Student: How does a small protein grip a site made mostly of loops, where exposed hydrophobic side chains sit among acidic groups and bare backbone? That is the problem posed by this flavodoxin-like domain-containing protein from Lactobacillaceae.

The target sequence is MNAIVVYATITGNNEAVADIIIDQLKSHDVMVTKSEISQTEVEDLQNQDIAVVVPYTYDNGSLPDEGLDFYDDLEFIDLSGTKYGVAGSGDLFYEDDYCVAVDKFDTALSNAKANKAAQNVKINLIPDKTDEAQLKKFVNDLLA

The starting minibinder, 79 residues long, is MPEISREQVDYLIDTYGVEDAVLLEVEDPSDPDGELYTVAYILSDGTELPSNFVSDDLDEAEERLEHYRARIAEVKAAR

In silico complex, binder last:
């Protein structure tokens, strides 16, 4: 079984989210590729059993700028052989715009016909112990 | 400039032990020669927790920092 974890980060908060997911997948003997979104082609997801996208949300609901090409390219790919989940950090300060990049990537992956296998995980700033437990459940759902 | 509310500051103090804030420079992932500024909270153990505010404008970042520091000090004094 193989997985790709595609992440974006500016300050490291969101890479910490991705690393928890990667460690959980590896603890279940999954072969994991860690990939920065700016270095990832949407075709890289087609060869994976599981794809996890970990986008940050900054300002008023902005997607990672370095991920916009990847996001747009999801419109033109067929991922029907791939299970997916989306997790990411935001800032509760932005209220209604909190973690909207997670929702947007979820929609884009669903429209690409990927198979949703876990509920979205939205994290404030950096993961705490409650968030680690939620990410553990997220990975268990991906593997179920 | 968006204001951080007293309730948001209470949450930060209670959840993370925020004591103060500082300005940090971070690399722009879209431009290896560019720099961005964030405001990071200083936690009670001395570690820094970046907020999700990021700007390439130093004057904007310093204004945000001043606001966050003032609000943190105000809320802590009221406790």
């Amino acid at each position: 079984m193989n997985a790709i974890v595609v992440y974006a980060t500016i300050t490291g908060n969101n890479e910490a989210v991705a690393d928890i997911i990667i460690d959980q997948l590896k603890s279940h003997d999954v072969m994991v590729t860690k990939s920065e979104i700016s270095q990832t082609e949407v075709e890289d997801l087609q060869n994976q059993d599981i794809a996890v996208v970990v986008p940050y949300t900054y300002d008023n609901g902005s997607l990672p700028d370095e991920g916009l090409d990847f996001y747009d390219d999801l419109e033109f790919i067929d991922l029907s052989g791939t299970k997916y989940g989306v997790a990411g950090s935001g800032d509760l300060f932005y209220e209604d715009d909190y973690c909207v990049a997670v929702d947007k990537f979820d929609t884009a992956l669903s429209n690409a016909k990927a198979n949703k296998a876990a509920q979205n995980v939205k994290i404030n700033l950096i993961p705490d112990k409650t968030d680690e437990a939620q990410l553990k459940k997220f990975v268990n759902d991906l593997l179920a | 400039m968006p204001e951080i509310s007293r309730e948001q500051v209470d949450y930060l103090i209670d959840t993370y032990g925020v004591e103060d804030a500082v300005l940090l420079e971070v690399e722009d992932p879209s431009d290896p020669d560019g720099e961005l500024y964030t405001v990071a909270y200083i936690l009670s153990d001395g570690t820094e927790l970046p907020s999700n505010f990021v700007s390439d404008d130093l004057d904007e970042a310093e204004e945000r920092l001043e606001h966050y520091r003032a609000r943190i000090a105000e809320v802590k004094a009221a406790r």

Tutor: It has to cover the greasy parts without stranding polar groups away from water. All structures and binding effects here are computed; nothing is measured. Each trial edits the binder and is compared with the working design, the best so far.

Student: With V26M+P50L+N52V, is binding to the target tightened or loosened?

Tutor: Greatly loosened, by the look of the prediction, with no reliable pose. Binder V26 covers target I10, and P50 rests on target T11. Binder loop residue N52 lies against target Y58, G90 and D91 and hydrogen-bonds to T57's backbone. Valine lacks that amide, but any of these edits could be responsible.

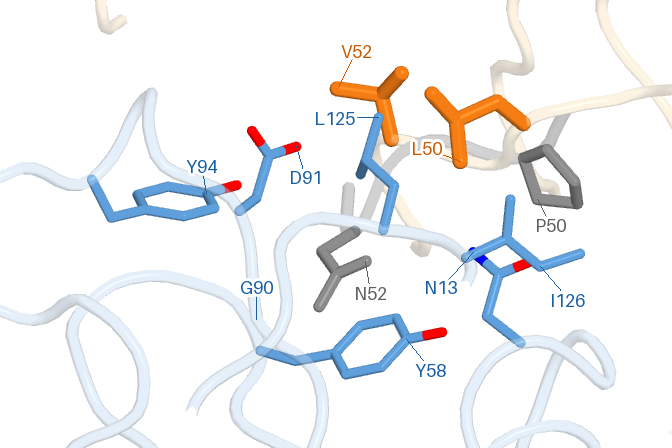
N52V and P50L, overlaid on the earlier pose near target N13, Y58 and D91, with old side chains gray, new ones orange and target residues blue. The close-ups each come from a single predicted structure, whose polar contacts are dashed; a bond that most other predictions lack is treated as absent in the text.

Student: Up, down, or flat: binding after E3F+T38Q+L49V?

Tutor: Predicted far down, with placement uncertain. Binder E3 only grazes target F93, while strand residues T38 and L49 touch target T11 and L125/I126, respectively. The shorter valine may not reach that hydrophobic pair.

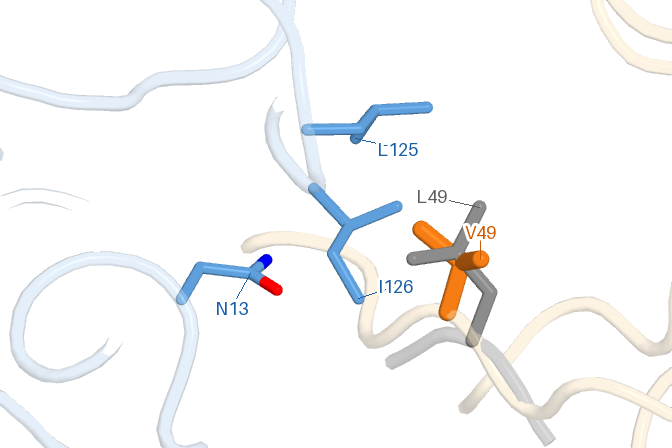
L49V beside target N13, L125 and I126.

Student: Hypothetically, would Q8K+V54A+R64E make this binder worse at binding the target or better?

Tutor: Much worse in the model, which finds no convincing fit. Q8, in the binder's first helix, touches target F93 and hydrogen-bonds to its backbone; R64 only brushes F93 and Y94. Alanine at binder 54 probably covers less of target I10 and Y58 than valine does.

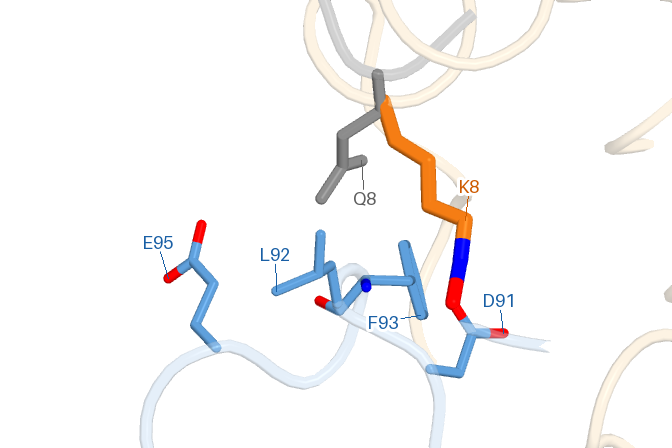
Q8K near target D91, L92 and F93.

Student: Does L12V+V26S+N52L tighten or loosen binding?

Tutor: Sharply loosens it, the prediction suggests, leaving the pose unresolved. Binder L12 hardly reaches target L125, so the other edits look more suspect. Serine offers target I10 little hydrophobic surface, and leucine puts only hydrocarbon beside the target backbone around G90.

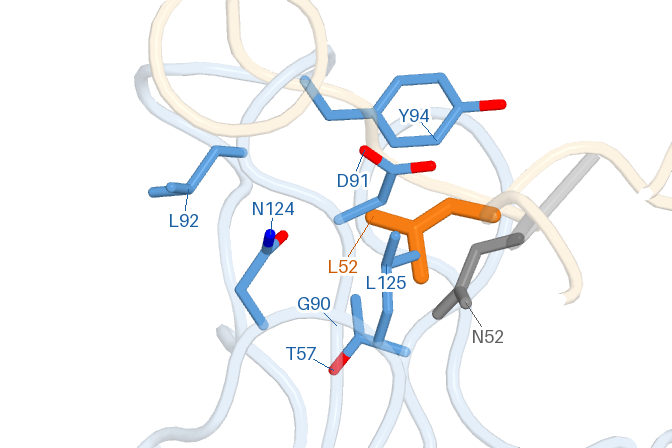
N52L overlaid on the earlier pose near target T57, G90 and D91.

Student: Up, down, or flat after Y16E+L36M?

Tutor: Far down, as modelled, without a dependable pose. Binder Y16, on the first helix, hydrogen-bonds to target N124 and leans on L125; binder L36 touches target I10. Replacing a ring with a charge beside leucine plausibly hurts.

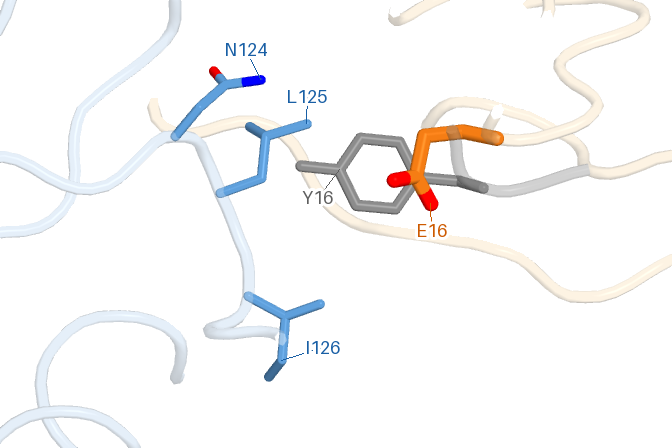
Y16E beside target N124, L125 and I126.

Student: Would P2I+V26S+L36F make binding worse or better?

Tutor: Predicted much worse, with no trustworthy placement. Binder P2 rests on target F93, while V26 and L36 share target I10. Both hydrophobic patches are disturbed together, so the cause is unclear.

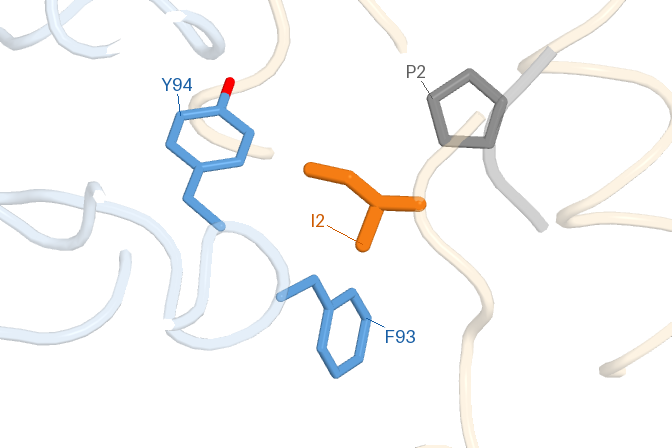
P2I near target F93 and Y94.

Student: With P2M+E3L+N52V, is binding tightened or loosened?

Tutor: Greatly loosened, it appears from the model, and no pose stands out. Greasier residues at the binder's N-terminus might suit target F93, but they come with a short, branched valine at binder 52, which may fit the target's loops poorly.

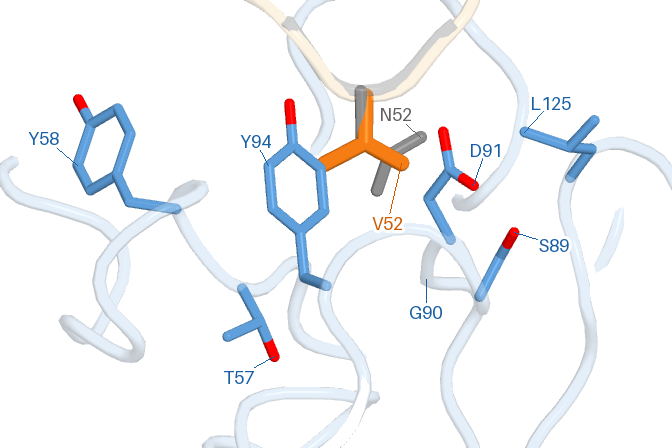
N52V among target T57, Y58, G90 and D91.

Student: Up, down, or flat with S51M+V54K?

Tutor: The prediction goes far down, and the pose is unsettled. Binder S51 skims target T11, Y58, D91 and L125, where methionine might be crowded. Lysine brings a charge to where binder V54 covers target I10 and Y58.

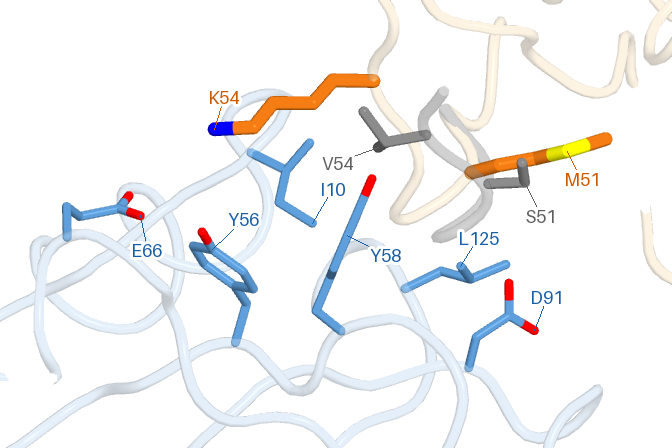
V54K and S51M near target I10, Y58, D91 and L125.

Student: Hypothetically, is P29D+N52E worse for binding or better?

Tutor: Far worse, as computed, with no credible pose. Binder loop residue P29 touches target I10 and E66, and N52 touches target D91. Each edit thus sets an acid near a target acid, suggesting repulsion.

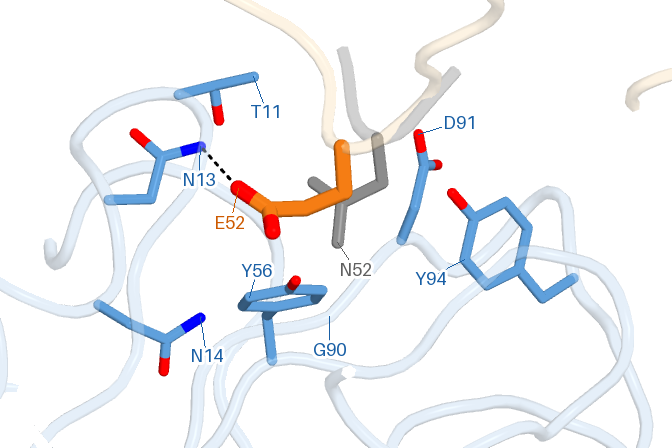
N52E near target N13, Y56, G90 and D91.

Student: Is binding tightened or loosened by L36A+P50Y+R64K?

Tutor: Predicted to loosen greatly, with placement again uncertain. Alanine shortens the binder's reach toward target I10, while R64K keeps a marginal residue's charge. Binder P50 sits on target T11 with a backbone hydrogen bond to N13, and tyrosine could disrupt that close approach.

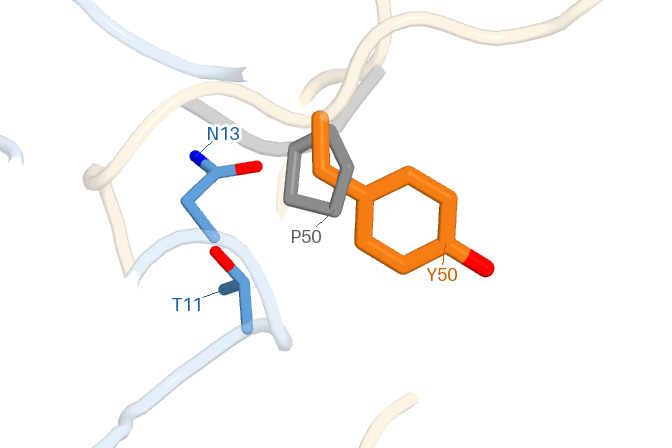
P50Y beside target T11 and N13.

Student: Up, down, or flat: binding after E3N+Y16R?

Tutor: Down in the prediction, though less steeply, and still without a reliable pose. Binder E3 has little contact to lose. Arginine at 16 might be drawn toward target D128, but is probably a poorer cover for L125 than tyrosine.

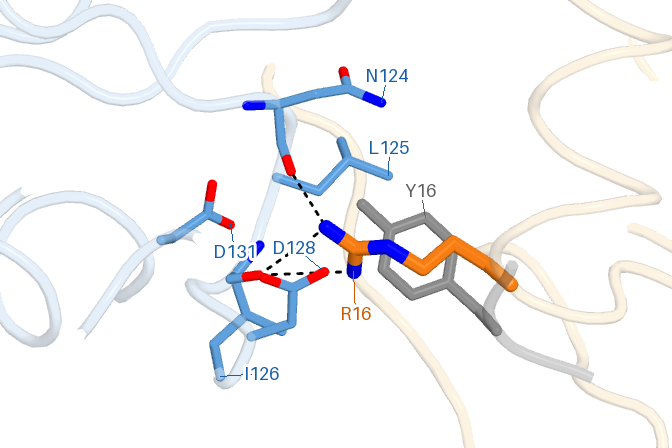
Y16R near target N124, L125, I126 and D128.

Student: Would Q8M+N52R leave the binder worse or better?

Tutor: Worse, the model says, with no firm placement. Methionine cannot repeat binder Q8's hydrogen bond to target F93's backbone. Arginine complements nearby target D91 in charge, but that apparently isn't enough. Both edits are dropped, so the starting sequence remains the working design.

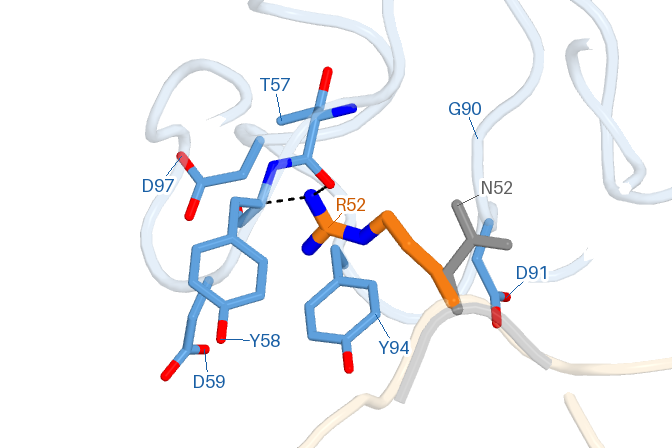
N52R near target Y58, D59 and D91.

Student: With Y16W+L36F, is binding tightened or loosened?

Tutor: Tightened, by the look of the prediction, and both edits enter the working design. Binder W16 gives up tyrosine's contacts with target N124 and L125 and spreads over I126, P127 and D128. Binder Q8 stops packing against target F93, instead touching L92 and hydrogen-bonding to D91 and N124; binder Y11 leaves L92. Since F36 only grazes target I10, the broad indole is the likelier contributor, though it isn't tested alone.

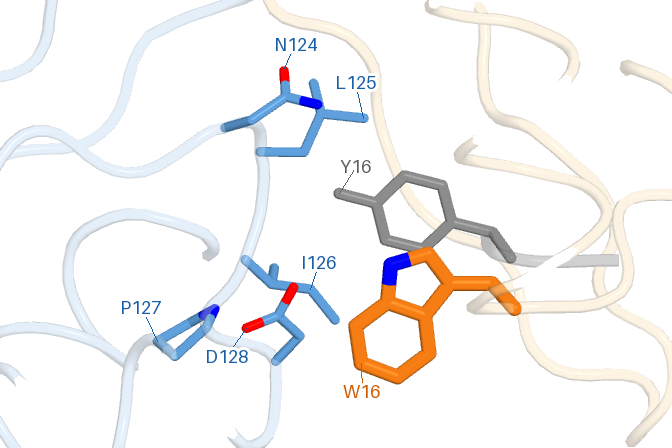
Y16W beside target N124, I126, P127 and D128.

Student: Up, down, or flat after V26S+P29V+N52H?

Tutor: Predicted far down, with no dependable pose. Binder V26 and P29 both cover target I10, and both change. Histidine brings a small ring to binder 52, beside target G90 and D91, but its own effect can't be separated.

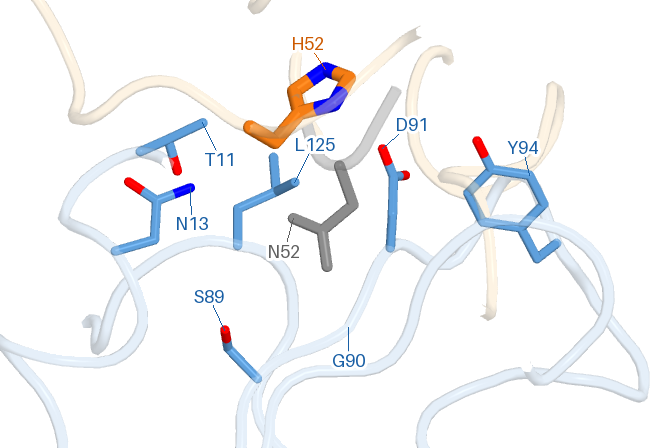
N52H overlaid on the earlier pose near target S89, G90 and D91.

Student: Hypothetically, would Q8Y+L49I+N52Y make binding worse or better?

Tutor: Much better, as predicted, and all three are carried forward. Binder Y52 loses asparagine's hydrogen bond to target T57 but keeps G90 and D91 and adds packing against Y56, Y58, S89 and L125. It also hydrogen-bonds to S89, and its backbone pairs with D59's. Binder Y8 keeps glutamine's partners and adds target F93. I49 covers target L125 and I126 just as leucine does, and binder W16 trades target D128 for L125.

Tyrosine seems to suit this mixed surface by offering a flat hydrophobic face with a polar tip. Y52 changes the contacts most, but the credit belongs to the set.

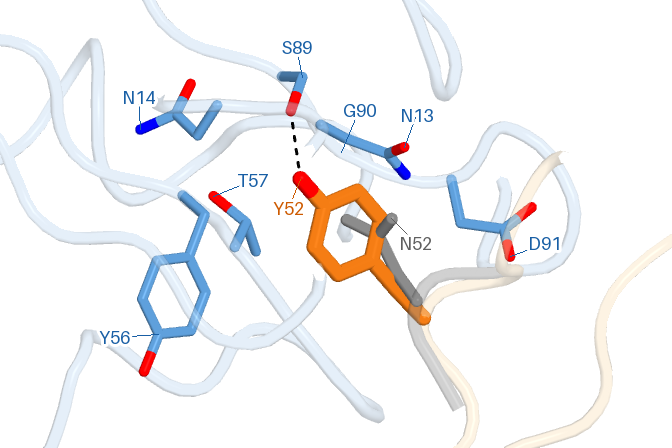
N52Y among target Y56, T57, S89, G90 and D91.

Student: Does Y8I+P29I tighten or loosen binding?

Tutor: It loosens greatly, judging by the model. Binder I8 still touches target L92, but loses F93 and the hydrogen bonds to D91 and N124. I29 keeps target E66 but loses I10, and binder D28 ends up near the like charges of target D65 and E66. Both lost contacts and repulsion may contribute.

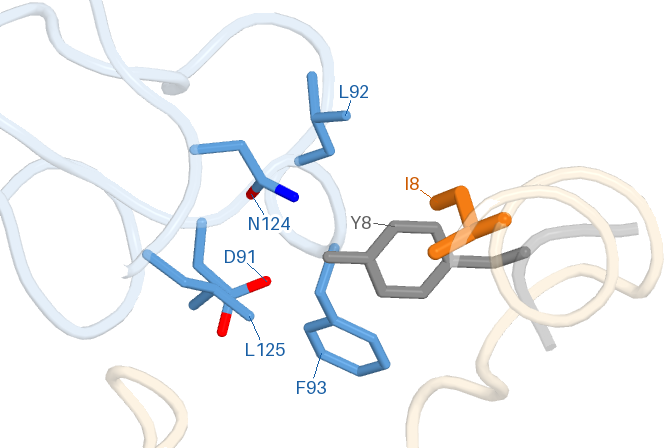
Y8I near target D91, L92, F93 and N124.

Student: Up, down, or flat with T15K+H67N?

Tutor: Up, as computed, and both edits join the working design. Binder T15, on the first helix, barely reaches target D128; the longer, positive lysine lies against it and forms a salt bridge. Binder V54 also gains a backbone hydrogen bond to target D59. Neither residue at binder 67 touches the target steadily, so the salt bridge is the likelier explanation.

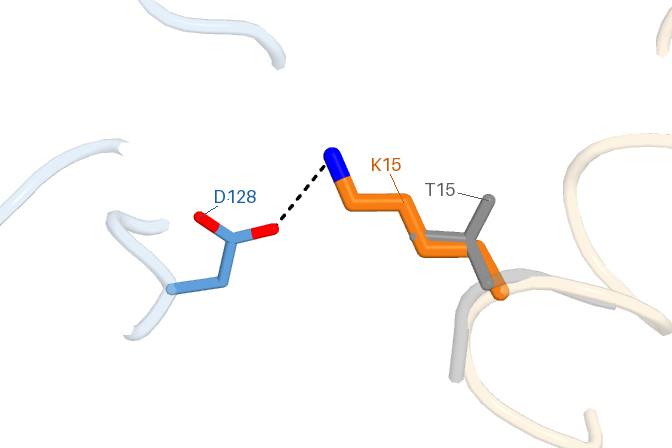
T15K beside target D128.

Student: Would I4F+W16F make this binder worse or better?

Tutor: Predicted much worse. Binder F4 touches target F93 as isoleucine does, but F16 keeps only L125 of tryptophan's hydrophobic pair, losing I126. Elsewhere, binder Y52 trades target T57 for I10, V26 loses I10, and V54 loses its bond to D59. The smaller ring at 16 or the bulkier one at 4 may shift the whole fit.

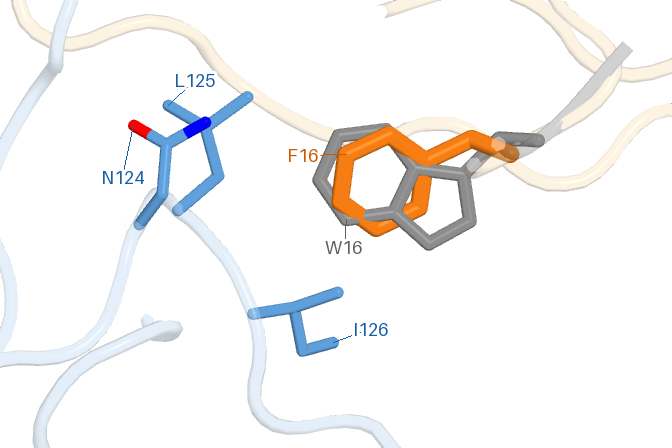
W16F beside target N124, L125 and I126.

Student: With E3P+Y41I+Y52K, is binding tightened or loosened?

Tutor: Loosened, going by the prediction, so the working design stays. Binder 3 remains marginal, and I41 loses tyrosine's contact with target L125. K52 touches target Y58, D91 and Y94 and hydrogen-bonds to Y58's backbone, but gives up Y56, S89, G90 and L125, among others. Binder V54 also loses target Y58 and D59. A slender chain probably cannot fill the ring's space.

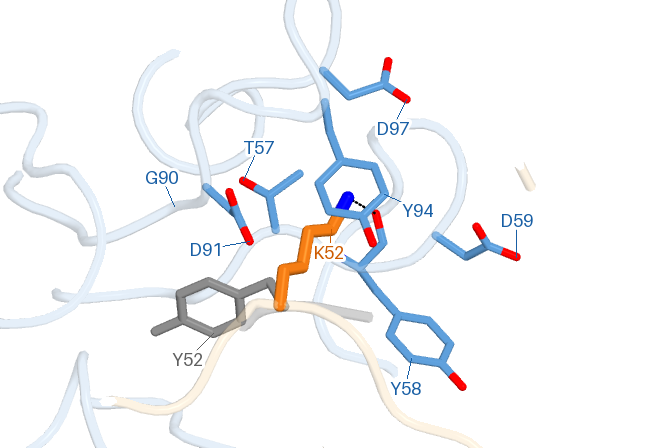
Y52K near target Y58, G90, D91 and Y94.

Student: Which design comes out best overall?

Tutor: The one carrying Q8Y+T15K+Y16W+L36F+L49I+N52Y+H67N. It has a confidently modelled interface and is predicted to bind far better than the start.

Its sequence is MPEISREYVDYLIDKWGVEDAVLLEVEDPSDPDGEFYTVAYILSDGTEIPSYFVSDDLDEAEERLENYRARIAEVKAAR

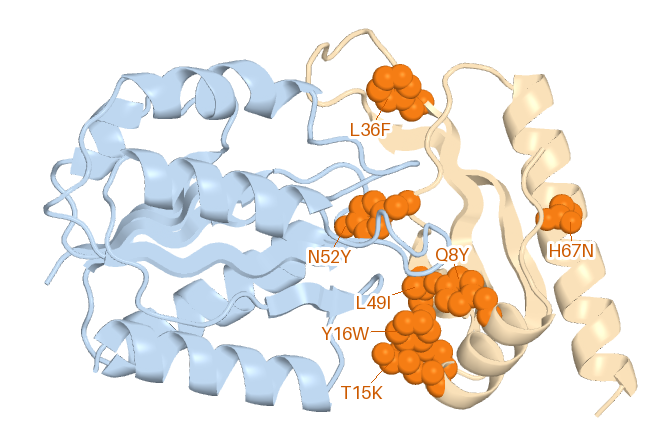
The final complex, target pale blue and binder pale orange, with side chains that differ from the start as orange spheres.

Student: So what does this target want from a binder?

Tutor: The predictions favor broad rings with well-placed polar groups. Tyrosine at binder 52 lies among target Y56, Y58 and S89 to D91, while tyrosine at 8 covers target L92 and F93 and hydrogen-bonds to D91 and N124. Tryptophan at 16, with I49 and Y41, covers target L125 and I126, and lysine at 15 pairs with target D128.

They also favor keeping compact nonpolar residues: binder V26, P29 and V54 around target I10, P50 on T11, and P2 and I4 on F93. They disfavor acids facing target E66 or D91, charges over the hydrophobic patches, and smaller or nonaromatic replacements for the rings at 8, 16 and 52. Because every trial combines edits, each of these preferences remains an inference.